# Engineering an antibody Fv against the quinol monooxygenase YgiN

The target was the quinol monooxygenase YgiN from Rhizobium: MLIAIVDFIVAPESRDAVVARLLQDSKAIRAMEGNLAFSPYVDPVDEKAVRVWHEWRDVEHFRAYTASEIFKQLGLVLRPLMKAPPVSRRMMSEVLETVA

The starting Fv, with each chain numbered sequentially, was: VH: QVQLVQSGAEVKKPGASVKVSCKASGYTFTGDIMHWVRQAPGQGLEWMGRIDPEFDETKYAPRLQDRVTMTRDTSTSTVYMELSSLRSEDTAVYYCARDVDGAVGYWGQGTTVTVSS VL: DVVMTQSPLSLPVTLGQPASISCKSSQSLDEFFGWAFLNWFQQRPGQSPRRLIYWVDKRSSGVPDRFSGSGSGTDFTLKISRVEAEDVGVYYCMQESNDSSTFGQGTRLEIK

In silico complex, binder last:
Amino acid sequence: MLIAIVDFIVAPESRDAVVARLLQDSKAIRAMEGNLAFSPYVDPVDEKAVRVWHEWRDVEHFRAYTASEIFKQLGLVLRPLMKAPPVSRRMMSEVLETVA
Amino acid sequence: QVQLVQSGAEVKKPGASVKVSCKASGYTFTGDIMHWVRQAPGQGLEWMGRIDPEFDETKYAPRLQDRVTMTRDTSTSTVYMELSSLRSEDTAVYYCARDVDGAVGYWGQGTTVTVSS
Amino acid sequence: DVVMTQSPLSLPVTLGQPASISCKSSQSLDEFFGWAFLNWFQQRPGQSPRRLIYWVDKRSSGVPDRFSGSGSGTDFTLKISRVEAEDVGVYYCMQESNDSSTFGQGTRLEIK
């Protein structure tokens, strides 16, 4: 599976609105073909920091997401709020085990 | 109205330092990133680095990081770029440029720095 | 560092004709939100640079609609639909990334 992590910085007063928008879109994104996870996170110490964790079955499903209207609209909202370009990492991985 | 007003021209000897100022007005100074870019005579643009005036956080171009320091004074709405150990190839026009809508947008008038023996 | 390569470096154009400037990056500029941080600037003789385009295809306020940007991945283009005398100058592409930002070498546009 593909794991994608996006880290970016916003003004501290904008962070709640950014997280709210990510949560608003998360239901539709999780319903997309091949999505395995999509969640926003915040840093408990750095009030500027936002992280998005998402997982896709393979690269093709991830590329279908990045070509989607949901992705474009989310980008239009979030990009002006970023204080610097985001750091994006994409990794191919395999789950070794799940302990629950 | 947005203005970026830079300090005047400087003539320096090799090995010296120069500190260029950029005074901002017409917007919330701490709200936007400020960049420094230089242009040697007859050459293209070279990004030197950026400062977030709100948090006093900087990023520098790797080939300049040992010689460049960027600072700000929020009480005067001014950013500074200091370049040390000057060489003749540091002769250039130095620009400050402010982010507009999340991308480099408005440019100062430029400051000529001449490094000669 | 991401290397930005412009072509052509010199662009003589007849008044009223279209012009196209290519900018290629040494690595993909795609990001999570689908927007490359790719800008275009114009520098007229004796002046500071002026932003024309930001984020690949967004026209800055006050820039004529004869200027347009396009591209993705590693390949980006600035187009001028009909060159006017005031368009003489040097054009630069710029990528912005978290670690650093870089400019292309510049393209000198001249009226022939």
């Amino acid at each position: 599976m593909l794991i994608a992590i996006v880290d970016f910085i916003v003004a501290p007063e904008s962070r709640d609105a950014v997280v709210a928008r990510l949560l608003q879109d998360s239901k539709a994104i999780r319903a997309m073909e091949g999505n395995l996870a999509f969640s926003p996170y915040v840093d408990p110490v750095d009030e500027k920091a936002v992280r998005v964790w998402h997982e896709w079955r393979d690269v093709e499903h991830f590329r279908a997401y990045t070509a989607s209207e949901i992705f474009k609209q989310l980008g239009l909202v979030l990009r002006p709020l970023m204080k610097a370009p985001p750091v994006s990492r994409r990794m191919m991985s395999e789950v070794l085990e799940t302990v629950a | 109205q947005v203005q970026l007003v830079q300090s005047g021209a400087e003539v320096k000897k090799p090995g010296a330092s120069v500190k260029v100022s950029c005074k901002a007005s017409g917007y919330t100074f701490t709200g936007d990133i400020m960049h420094w870019v230089r242009q040697a005579p007859g050459q293209g643009l070279e990004w030197m680095g950026r400062i977030d005036p709100e948090f006093d956080e900087t990023k520098y171009a790797p080939r300049l990081q040992d010689r460049v320091t960027m600072t700000r004074d929020t009480s005067t709405s001014t950013v500074y770029m200091e370049l040390s150990s000057l060489r003749s190839e540091d002769t250039a026009v130095y620009y400050c440029a402010r982010d507009v809508d999340g991308a480099v947008g408005y440019w100062g008038q430029g400051t000529t720095v001449t490094v000669s023996s | 560092d991401v290397v930005m390569t412009q072509s052509p470096l010199s662009l003589p154009v007849t008044l009223g004709q279209p012009a196209s400037i290519s900018c290629k990056s040494s690595q993909s500029l795609d990001e999570f939100f689908g927007w490359a941080f790719l800008n275009w600037f114009q520098q007229r003789p004796g002046q500071s640079p002026r932003r024309l385009i930001y984020w690949v295809d967004k026209r800055s306020s006050g820039v004529p609609d004869r200027f347009s940007g396009s591209g993705s991945g590693t390949d980006f283009t600035l187009k001028i639909s009909r060159v006017e005398a005031e368009d003489v100058g040097v054009y630069y592409c710029m990528q912005e990334s978290n670690d650093s930002s870089t400019f292309g070498q510049g393209t000198r546009l001249e009226i022939k």

All structures and binding outcomes described here came from computational prediction, not from measurement.

## Design 1: VH E54Y

In CDR-H2, VH E54 formed a salt bridge with target K83 while lying near the like charge of target E13. Its replacement by tyrosine was predicted to leave the Fv far less able to bind. The variant could not be placed reliably on the target, so the cause remained uncertain, although a neutral ring could have paired with neither charge. The starting Fv remained the reference.

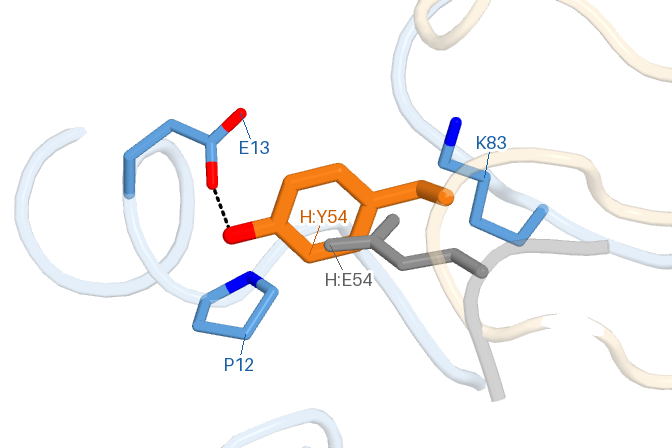
VH E54Y is shown near target P12, E13 and K83, with the old side chain gray, the new one orange and target residues blue. These views use one predicted model apiece and draw its polar contacts as dashes; a bond that most other predictions lack is treated as absent in the text.

## Design 2: VL F33Y

VL F33, in CDR-L1, rested against the helical target residues L74 and G75. Compared with the reference, VL F33Y was predicted to bind better. The tyrosine gave up that packing and only grazed target F71 and P86, suggesting that a more polar side chain suited a position that need not be buried. This design became the reference.

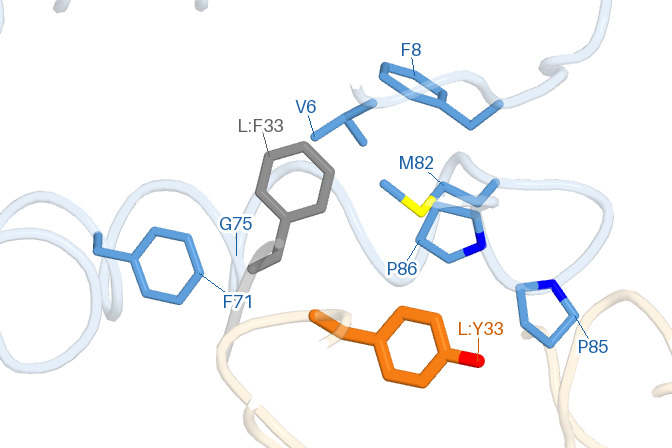
VL F33Y is shown with target residues including F71, G75 and P86.

## Design 3: VL E31D/F37V

In CDR-L1, VL E31 made a backbone hydrogen bond to target R90, and VL F37 lay against target R79, P85 and P86. In silico, VL E31D/F37V lowered affinity sharply, and no trustworthy bound arrangement emerged. Valine may have been too short to reach the prolines, but the effects of the two replacements could not be separated. Neither was kept.

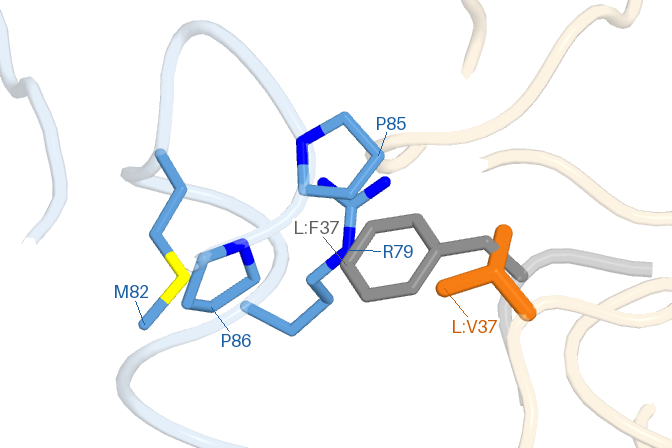
VL F37V is shown with target R79, M82, P85 and P86.

## Design 4: VH G31K/I33V

In CDR-H1, VH G31 lightly touched target K83, and VH I33 packed against it. When VH G31K/I33V was introduced, the prediction was tighter binding. The lysine formed a salt bridge with target E13, and the valine retained contact with target K83. Packing also appeared between VH D52 and target K83, and between VL W35 and target F71. The new charge pair plausibly helped, though neither replacement was tested alone. Both entered the reference.

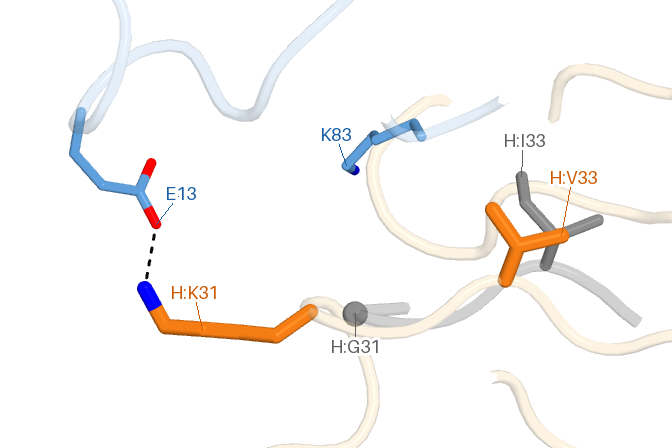
VH G31K/I33V is shown with target E13 and K83.

## Design 5: VL F37K

The ring of VL F37 covered target R79, P85 and P86. In the VL F37K mutant, predicted binding was greatly diminished, and the complex could not be modelled with confidence. Aromatic rings stack well on proline, so lysine probably sacrificed that fit while bringing a positive charge near target R79. The reference kept its phenylalanine.

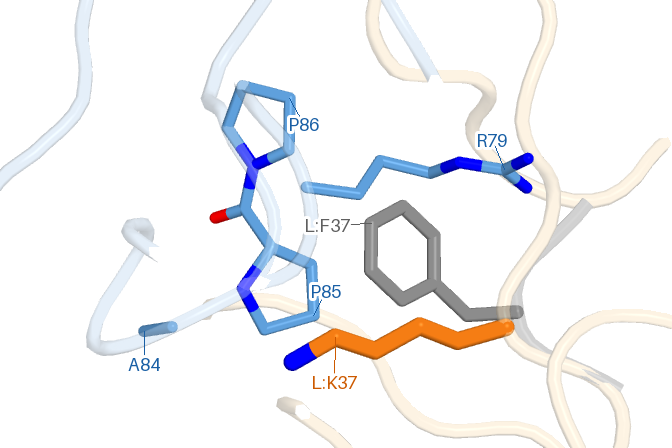
VL F37K is overlaid on the earlier design's pose beside target R79, A84, P85 and P86.

## Design 6: VH E54R

VH E54 still paired with target K83, close to target E13. The charge-reversed VH E54R variant was expected to bind about as well as the reference. Arginine bridged to target E13 instead, and VH K31 gained a backbone hydrogen bond to target K83, but VH D52 lost its packing and salt bridge there. These changes apparently cancelled: either charge could find a partner here, as tyrosine could not. The reference was unchanged.

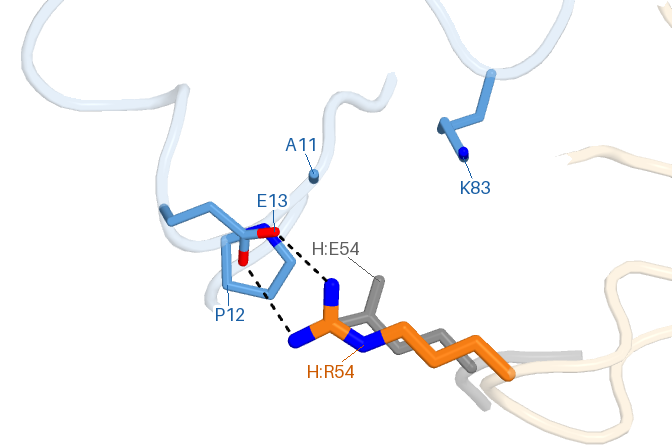
VH E54R is shown with target A11, P12, E13 and K83.

## Design 7: VL Y33F/F37Y

In the reference, VL Y33 skimmed target F71, S88 and R90, while VL F37 sat on target R79, P85 and P86. Against that reference, VL Y33F/F37Y was computed to be worse.

The restored VL F33 nevertheless packed against target F71, L74, G75, L78, R79 and M82, and VL Y37 added a hydrogen bond to target R79 without losing its packing. VL F32 and W35 also gained contacts. These gains did not explain the decline, although it agreed with the earlier preference for VL Y33. Both replacements were dropped.

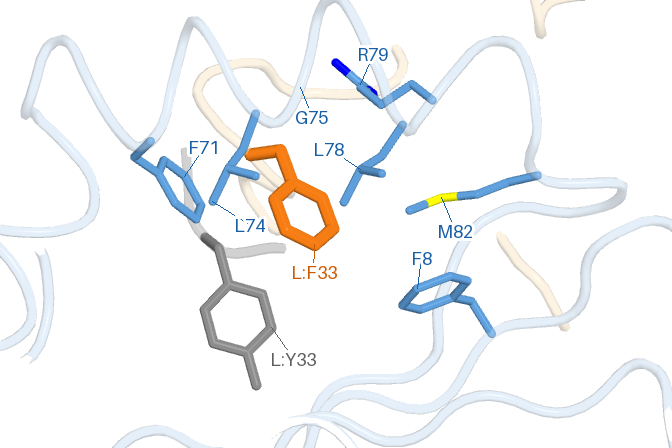
VL Y33F is shown near target F71, L74, G75 and L78, with the old binder overlaid on the new pose.

## Design 8: VL E96V

VL E96, in CDR-L3, made only marginal contact with target P85. By computation, its replacement with valine reduced affinity severely. The valine had no consistent target contact, and the Fv adopted a different pose. The glutamate may have supported the surrounding loops, since its direct contact seemed too small to explain the loss. It was retained.

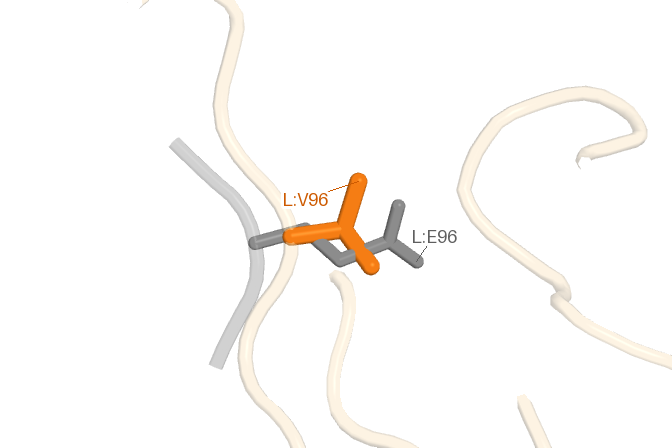
VL E96V is shown with the old binder overlaid on the new pose and no target residue near enough to draw.

## Design 9: VH D99N

VH D99, in CDR-H3, just reached target K83. With asparagine introduced, modelled binding became tighter. The local contact stayed marginal, while VL F32 gained a backbone hydrogen bond to target R90. Removing a charge with little change in shape may have acted indirectly, but the contacts offered no clear mechanism. This design became the reference.

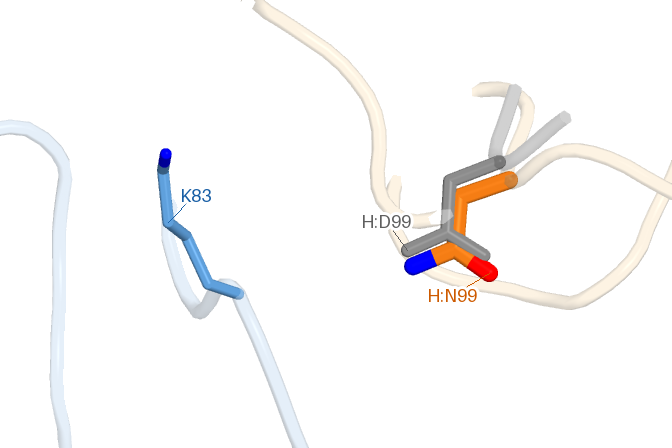
VH D99N is shown with target K83.

## Design 10: VH D101N

Further along CDR-H3, VH D101 brushed target P80. In the VH D101N mutant, predicted binding was essentially preserved. Asparagine touched the proline just as lightly, suggesting that charge mattered little here. The replacement was not carried forward.

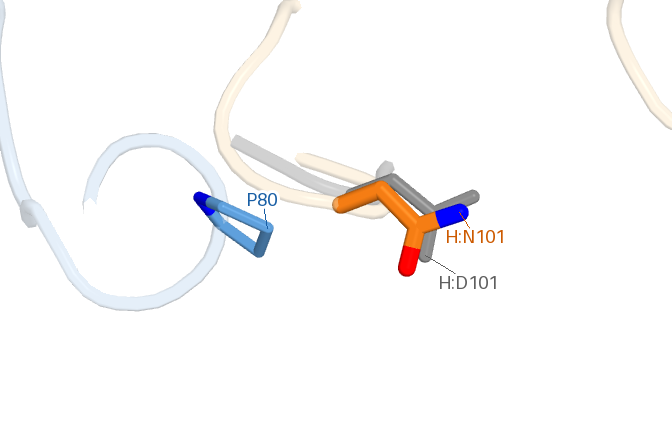
VH D101N is shown with target P80.

## Design 11: VL N98F

In CDR-L3, VL N98 hydrogen-bonded to the backbone of target P85 and packed against target V87. The VL N98F variant was predicted to leave the Fv about equally able to bind. Phenylalanine kept the packing but lost the hydrogen bond, and the bond from VL F32 to target R90 also disappeared. Hydrophobic contact with the valine may have compensated. The reference stood.

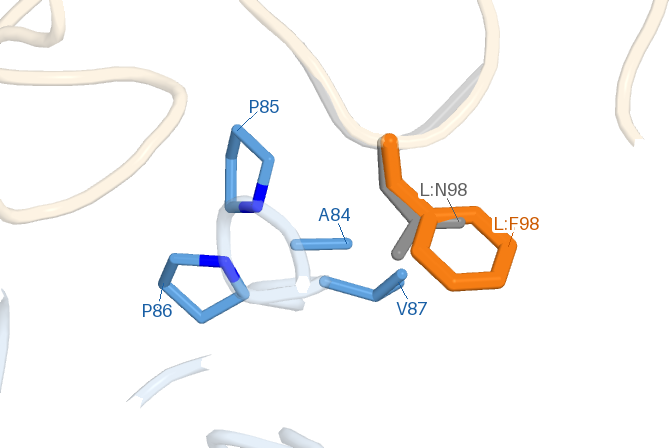
VL N98F is shown with target A84, P85, P86 and V87.

## Design 12: VH G102L

VH G102, in CDR-H3, lay just within reach of target R79, P80 and M82. Relative to the reference, VH G102L was predicted to bind worse. Leucine packed against target R79, M82, K83, A84 and P85, and VH T30 and F55 gained contacts with target K83. Crowding or the loss of glycine's backbone freedom might have outweighed these additions. Glycine was kept.

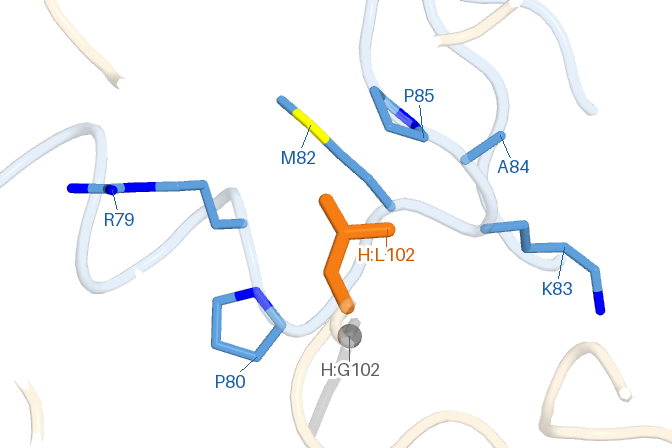
VH G102L is shown with target R79, P80 and M82 through P85.

## Design 13: VH E57W

VH E57, in CDR-H2, formed a salt bridge with K48 in a target loop. In silico, its replacement by tryptophan lowered affinity. The indole lay against target I9 and K48, but this packing was probably a poor exchange for a complementary charge. The design was set aside.

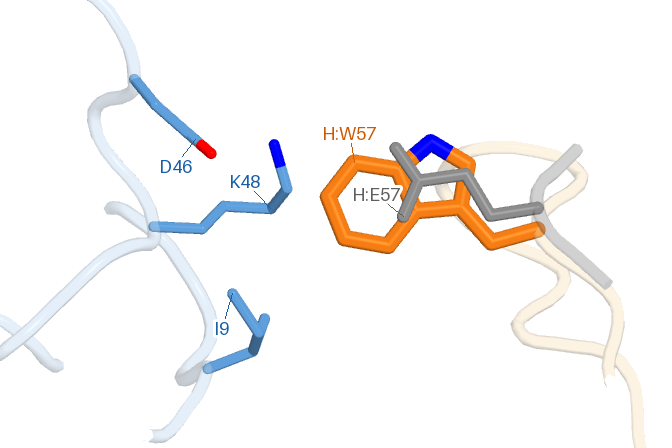
VH E57W is shown with target I9, D46 and K48.

## Design 14: VL E31Y/G34R

In CDR-L1, VL E31 now made a salt bridge with target R63 besides its backbone hydrogen bond to target R90, and VL G34 grazed target F71 and R90. Introducing VL E31Y/G34R gave looser predicted binding.

Tyrosine kept the backbone bond, packed against target P85 and P86 and hydrogen-bonded to the latter's backbone, while arginine found no stable partner. VL F32 and Y33 gained packing, but VL F32 lost its bond to target R90 and VL F37 its contact with target R79. The lost salt bridge or a reshaped loop could have been responsible. Neither replacement was adopted.

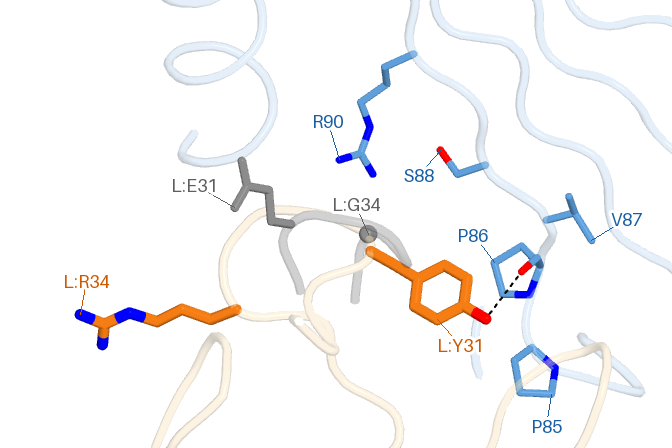
VL E31Y/G34R is shown near target P85, P86 and R90, with the old binder overlaid on the new pose.

## Design 15: VL Y33R

VL Y33 made glancing contacts with target P86, S88 and R90. In the VL Y33R mutant, computed binding was roughly maintained. Arginine only brushed target R90, consistent with an exposed position that accepted polar side chains. The reference kept tyrosine.

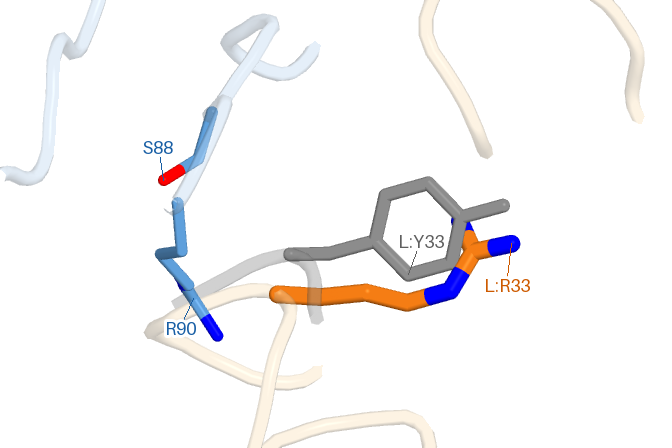
VL Y33R is shown with target S88 and R90.

## The resulting Fv

The best Fv was design 9, carrying VH G31K/I33V/D99N and VL F33Y: VH: QVQLVQSGAEVKKPGASVKVSCKASGYTFTKDVMHWVRQAPGQGLEWMGRIDPEFDETKYAPRLQDRVTMTRDTSTSTVYMELSSLRSEDTAVYYCARNVDGAVGYWGQGTTVTVSS VL: DVVMTQSPLSLPVTLGQPASISCKSSQSLDEFYGWAFLNWFQQRPGQSPRRLIYWVDKRSSGVPDRFSGSGSGTDFTLKISRVEAEDVGVYYCMQESNDSSTFGQGTRLEIK

It was predicted to bind far better than the starting Fv, with moderate confidence in the modelled interface.

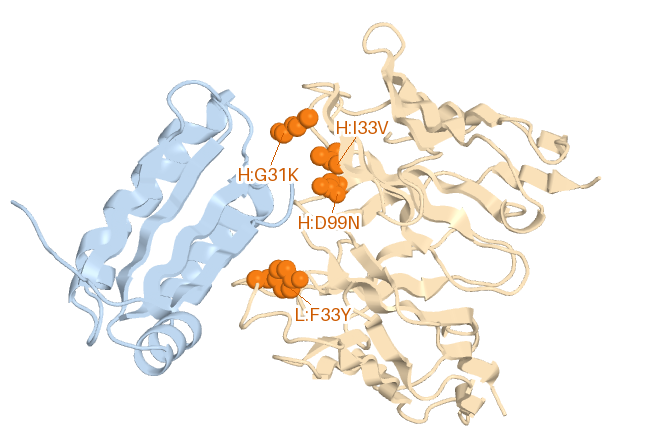
The final complex is shown with the target pale blue, the binder pale orange and side chains that differ from the start as orange spheres.

## What YgiN asked of a binder

The predictions favored charged partners for the target's basic residues. VH D52 and E54 paired with target K83, against which VH V33 also packed. VH E57 paired with target K48, and VL E31 with target R63. Arginine, pairing with target E13, was a tolerated alternative at VH 54.

They also favored aromatic packing: VL F37 on target R79, P85 and P86, VL W35 along the helix from target F71 to R79, VL W55 on target R79 and P80, and VH F55 on target P12 and K48. Target V87 accepted either asparagine or phenylalanine at VL 98. Around this core, the preferred choices were tyrosine or arginine at VL 33, neutral asparagine at VH 99, and VH K31 together with V33.

The predictions argued against removing the ring of VL F37, exchanging VH E54 or E57 for aromatics, and placing branched hydrophobic residues at VL E96 or VH G102. Additional contacts alone were an unreliable guide to better predicted binding.